Engineer: The target is a bacterial peptidase A2 domain-containing protein, possibly just one domain of it. The site spans strands, a helix and nearby loops.

The target sequence is: MLESRKFPFIERSNTSGVSSNMPYLPLTLTHKNRSIEVMALLDTGASVNVLPYEIGLQLGAIWEQQKVPIQLAGNLAHFHARGLILSATIAEFSPVLLAFAWTESREAPVILGHMNFFAEFDVCFYRADLAFEVHPRRK

The starting binder is a nanobody: QLQLVESGGGLVQAGGSMRLSCAASGFTEDSAMGWHRQAPGKQRELVAKIGPYFKYYDDSVKGRFTISRDNTKNTVYLQMNSLKVEDTAVYYCAAGLGIYSVELDYWGQGTQVTVSS

Structure prediction before any mutation:
């Protein structure tokens, strides 16, 4: 039984050819009977989890049925967002419900932030080793 | 020019494996790409989709099919294991221009996959 799991930082190039190593966490998001595997950015500077528009659509979520508006900050402040609860499965851990700000942005990353990813998981960043560990707060 | 060329189809016995390839020209590694299939008399359905930050599988193929991408060769693969007769279809490679594109607007010519019992 694993009480923690180590993951590598992932190298990604942007459109200008600049590469960076960032803490992308692989996880499976589930809404009702649809699932999608995503690489989500762990962002301690984010107040909430963020889900791009098209991922919510792929999961079968219906925009008009989400009633809780969320105001995002920064470069996402110009987009509407609505609350969406998804089941998230990471490695061999038990599934956890995560609350996402489902944004109308089509290019926002999947972001995991303080409300509520970091409330459910502890994370240790070993940037010099290009790795991080994820520890579920409950079993 | 934007081009998608499938290869790897053919005849296979149930329980067998097959790998489809799609050579993509003019698409970037940021493009979402995937596979649809169309069985005789049925509508085309999404089988699997891959982008730089996600993978999607239809429930009917989950655990049996694996989508992958080799950006150095501009090629997308569909590894099909534990094949069933109901997997028989024409498989189309498809691509969209957005990172998370739901709709894949560019299509290849298709390759026939036939699974015999």

Analyst: Every statement about binding here rests on prediction, with structures and outcomes computed rather than measured. Numbering is sequential along each chain and follows no antibody scheme.

Engineer: What happens with arginine in place of the binder's Pro52, in CDR2?

Analyst: Predicted binding is weaker. The proline's backbone hydrogen-bonds to target Arg12, whereas the variant cannot be placed reliably, leaving the cause uncertain. The starting design remains the running best.

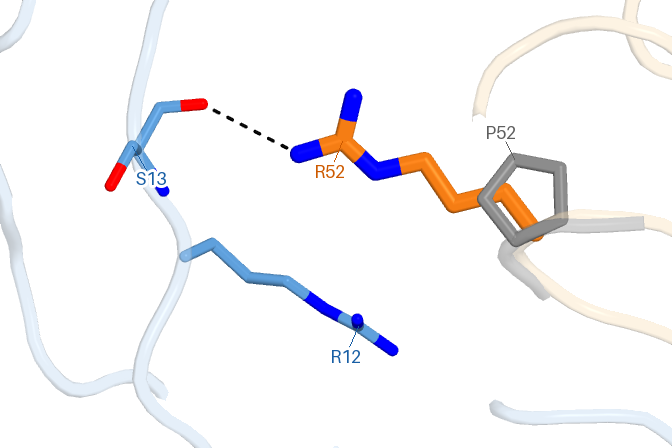
Arginine in place of binder Pro52 near target Arg12 and Ser13, with the old side chain gray, the new one orange and target residues blue. In every panel, a dashed line is a polar contact in that particular model; the description keeps to bonds found in a majority of the models.

Engineer: And proline in place of Tyr57 in CDR2, with alanine in place of Tyr100 in CDR3?

Analyst: The modelled interaction gets much weaker, and the binder's position is uncertain. Tyr57 only grazes target Glu37, while Tyr100 rests against target Pro52 and Ile55. Alanine removes that ring and proline may distort the backbone, but their effects cannot be separated.

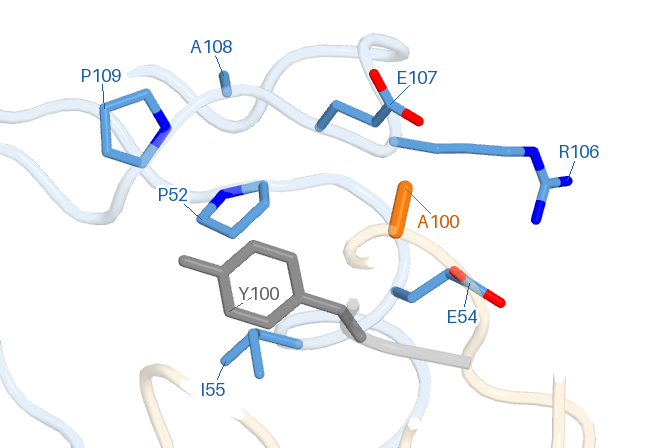
Alanine in place of binder Tyr100, overlaid on the earlier pose near target Pro52 and Ile55.

Engineer: What about arginine in place of the binder's Pro52, with isoleucine in place of Tyr56?

Analyst: This variant is expected to be a weaker binder. Tyr56, in CDR2, lies against target Ile36 and Gln58. Without a dependable model of the variant, it is unclear whether isoleucine does the same.

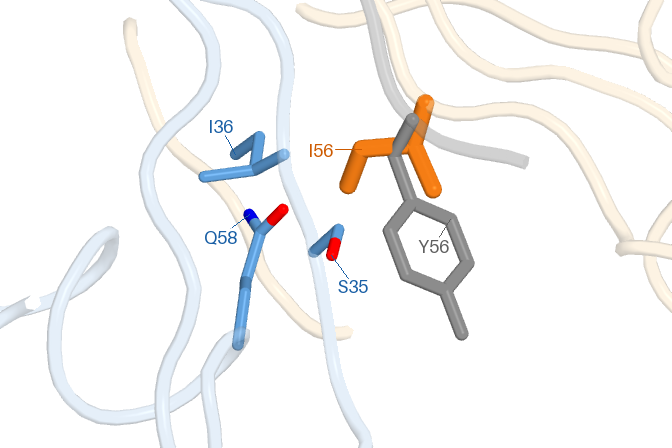
Isoleucine in place of binder Tyr56, near target Ser35, Ile36 and Gln58.

Engineer: And arginine in place of the binder's Pro52, with leucine in place of Tyr56?

Analyst: Predicted binding is much stronger, and both substitutions enter the running best. Leu56 keeps the contacts with target Ile36 and Gln58. Binder Tyr100 gains packing against target Glu107 and hydrogen bonds to Gln58 and the Ala108 backbone. Arg52 trades the backbone bond to target Arg12 for a close approach of like charges. Since arginine alone weakens predicted binding, leucine makes the difference in this background, perhaps by letting CDR3 settle closer.

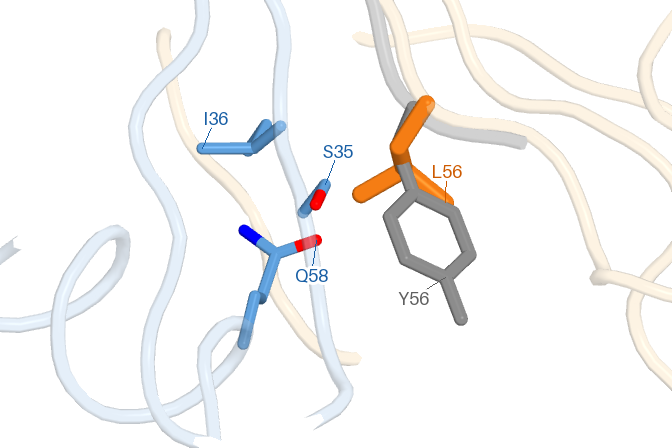
Leucine in place of binder Tyr56, near target Ser35, Ile36 and Gln58.

Engineer: From there, what does leucine in place of Phe54 in CDR2 do?

Analyst: It is predicted to weaken binding sharply, and no trustworthy arrangement emerges. Phe54 covers a hydrophobic patch formed by target Ile36, Val38 and Ile55. Leucine is also nonpolar, but probably fills that space less well than the ring.

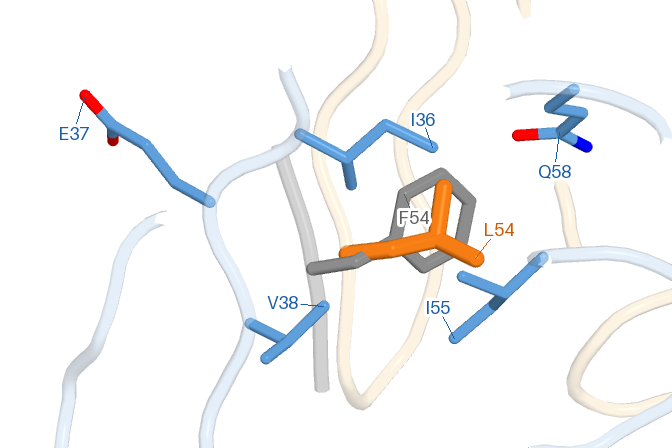
Leucine in place of binder Phe54, near target Ile36, Val38 and Ile55.

Engineer: How does histidine in place of Arg52 fare?

Analyst: The modelled interaction gets far weaker. Removing a positive charge beside target Arg12 might seem helpful, but the variant has no reliable placement, and the contacts do not explain the loss.

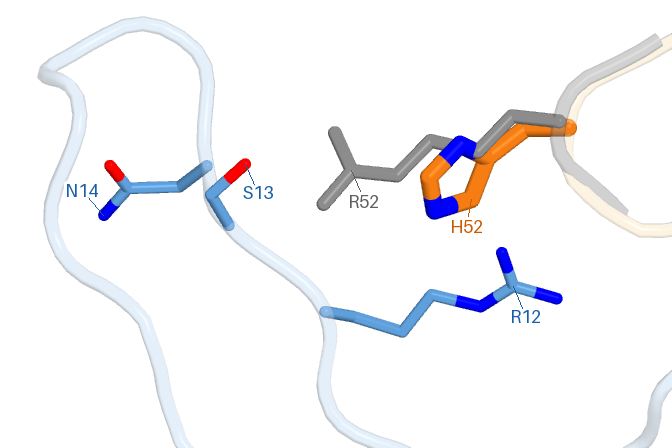
Histidine in place of binder Arg52, overlaid on the earlier pose near target Arg12, Ser13 and Asn14.

Engineer: What about valine in place of Ala32, in CDR1?

Analyst: That is predicted to strengthen binding, so Val32 joins the running best. Neither residue makes lasting contact with the target, but the backbone of binder Ser101 gains a hydrogen bond to target Gln58. The bulkier valine may act indirectly by supporting CDR3.

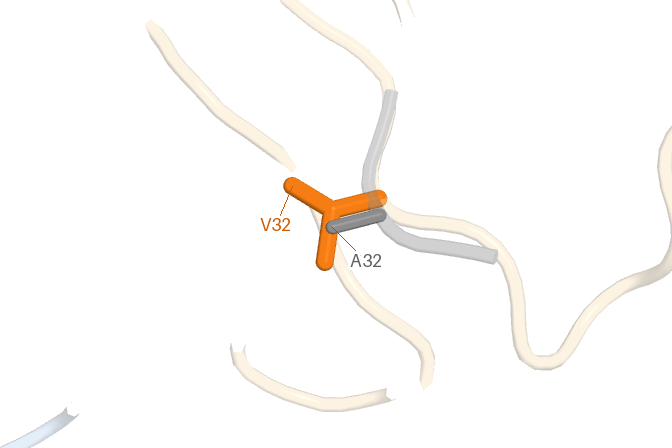
Valine in place of binder Ala32, with no target residue close enough to be drawn.

Engineer: And isoleucine in place of Leu56?

Analyst: Predicted binding is weaker. Isoleucine still touches target Ile36 and Gln58, but binder Val102 loses its backbone hydrogen bond to target Glu54. Branching nearer the backbone may shift how the binder sits.

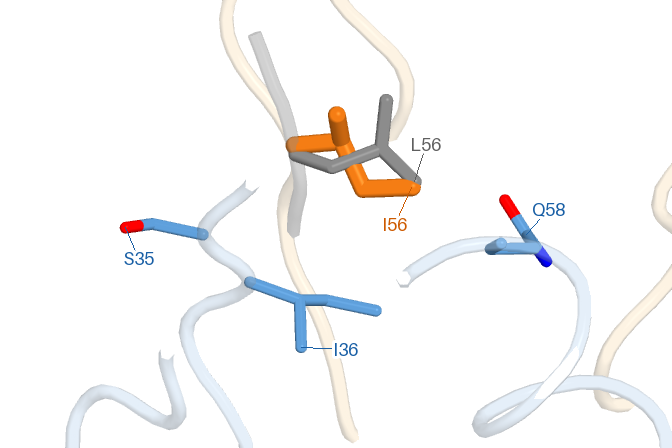
Isoleucine in place of binder Leu56, near target Ser35, Ile36 and Gln58.

Engineer: What comes of tyrosine in place of Phe54?

Analyst: The variant is expected to be a much weaker binder. The ring still meets target Ile36, Val38 and Ile55, and binder Tyr100 gains contact with target Glu54. However, binder Ser101 and Val102 lose their backbone bonds to the helix, and Val102 leaves target Leu57. The added hydroxyl may suit the nonpolar patch poorly and displace CDR3.

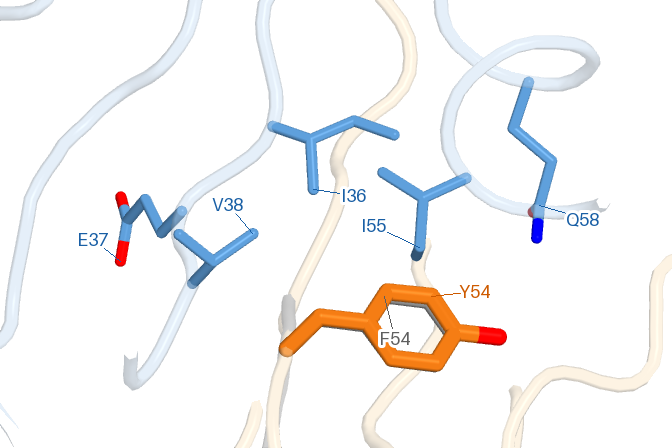
Tyrosine in place of binder Phe54, near target Ile36, Val38 and Ile55.

Engineer: In CDR3, what about arginine in place of Tyr100, with serine in place of Val102?

Analyst: Together they are predicted to weaken binding greatly, leaving the complex poorly defined. In the running best, Tyr100 lies against target Pro52, Ile55 and Glu107, and Val102 against target Glu54, Leu57 and Gln58. More polar replacements plausibly lose that packing, though neither can be blamed individually.

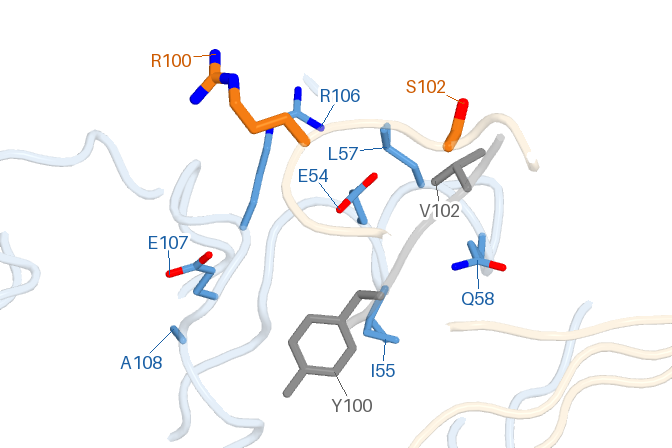
Arginine and serine in place of binder Tyr100 and Val102, overlaid on the earlier pose near target Glu54, Ile55, Leu57 and Glu107.

Engineer: And lysine in place of Arg52?

Analyst: Predicted binding is about the same, so the running best keeps arginine. Where arginine sits near the like charge of target Arg12, lysine hydrogen-bonds to the backbone of target Ser13. A new hydrogen bond need not bring a net gain.

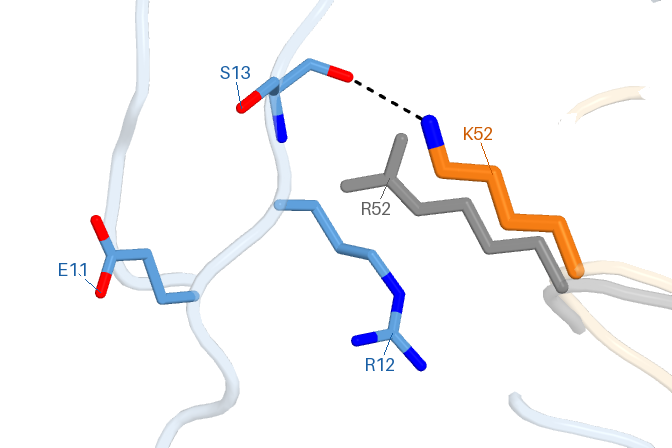
Lysine in place of binder Arg52, near target Glu11, Arg12 and Ser13.

Engineer: What happens with serine in place of Lys49 in CDR2, plus phenylalanine in place of Tyr100?

Analyst: The modelled interaction gets much weaker, with no convincing docked arrangement. Lys49 hydrogen-bonds to target Gln58, and Tyr100 to the backbone of target Ala108. Serine is probably too short to reach, and phenylalanine lacks the hydroxyl, so either or both could be responsible.

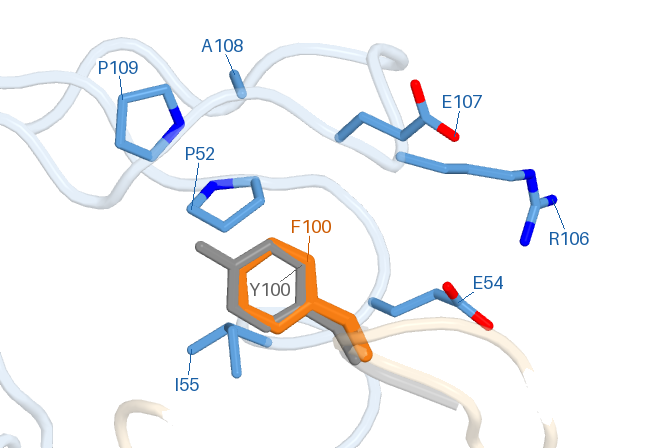
Phenylalanine in place of binder Tyr100, overlaid on the earlier pose near target Pro52, Ile55 and Ala108.

Engineer: How about threonine in place of Phe54?

Analyst: Predicted binding is far weaker, and the variant's position is unresolved. Small, polar threonine probably cannot cover target Ile36, Val38 and Ile55 as phenylalanine does.

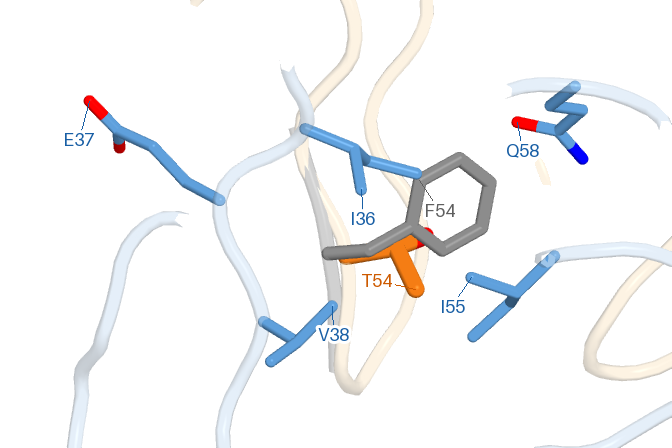
Threonine in place of binder Phe54, near target Ile36, Val38 and Ile55.

Engineer: And glutamine in place of Tyr57, with tryptophan in place of Tyr100?

Analyst: This is expected to be a weaker binder. Gln57 gives up a marginal contact with target Glu37, which binder Lys55 now leans on. Trp100 keeps tyrosine's hydrogen bonds and its packing with target Pro52 and Ile55, but exchanges Glu107 for Pro109 and Val110. Binder Ser101 loses its bond to target Gln58. The larger ring may nudge CDR3, though the glutamine could also contribute.

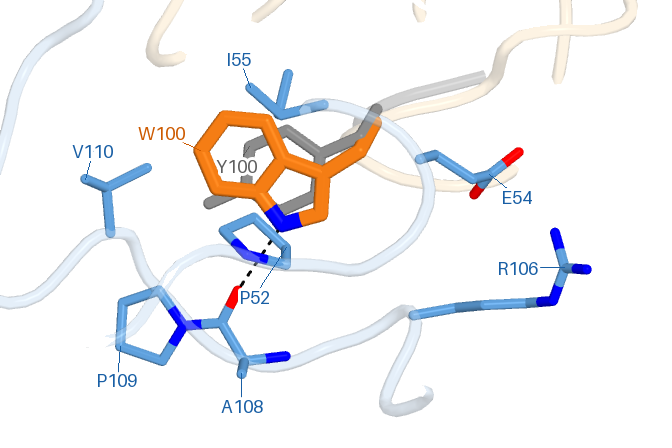
Tryptophan in place of binder Tyr100, near target Pro52, Ile55, Pro109 and Val110.

Engineer: What about phenylalanine in place of both Tyr53 and Leu56, in CDR2?

Analyst: The pair is predicted to weaken binding substantially. Phe53 still lies against target Arg12, Tyr24 and Met39 and keeps the backbone bond to Met39, but without the hydroxyl it loses the hydrogen bond to Arg12. Phe56 touches target Gln58 but no longer Ile36. Either loss could matter.

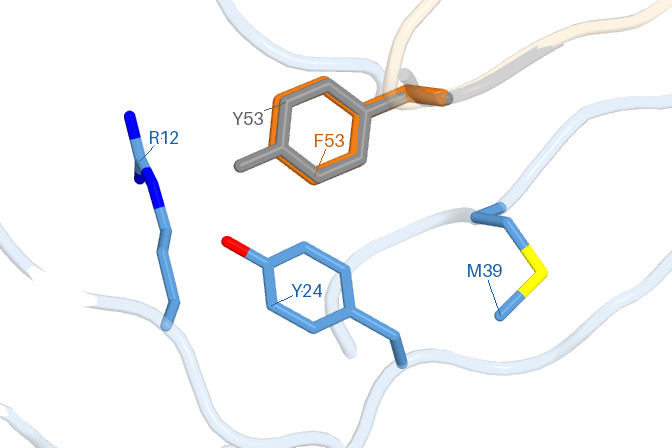
Phenylalanine in place of binder Tyr53, near target Arg12, Tyr24 and Met39.

Engineer: Which variant is best overall?

Analyst: The one carrying Val32, Arg52 and Leu56. Its predicted binding is much stronger than the starting design's, with moderate confidence in the modelled interface.

Its sequence is: QLQLVESGGGLVQAGGSMRLSCAASGFTEDSVMGWHRQAPGKQRELVAKIGRYFKLYDDSVKGRFTISRDNTKNTVYLQMNSLKVEDTAVYYCAAGLGIYSVELDYWGQGTQVTVSS

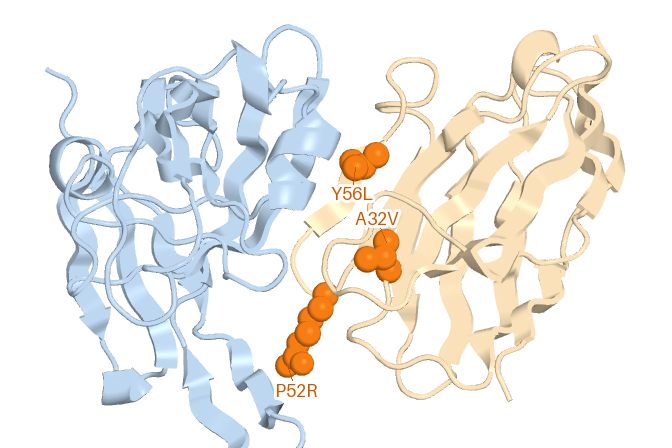
The whole final complex, with the target pale blue, the binder pale orange and side chains that differ from the start as orange spheres.

Engineer: So what does this target want from a binder?

Analyst: The predictions favor a CDR2 that pairs with a target strand, the backbones of binder Tyr53 and Lys55 bonding to those of target Met39 and Glu37. They favor phenylalanine at binder position 54 on the hydrophobic patch and leucine at 56 against target Ile36. At 52, long, positively charged arginine and lysine do about equally well.

In CDR3, they favor Tyr100 bridging the target's helix and loop, with Ser101 and Val102 bonding to the helix through their backbones, perhaps helped by valine at 32.

They argue against leucine, tyrosine or threonine at 54, isoleucine or tyrosine at 56, and histidine at 52. The binder's hydrogen-bonding Lys49, Tyr53 and Tyr100 and its nonpolar Val102 also look worth keeping, although that evidence comes only from paired substitutions.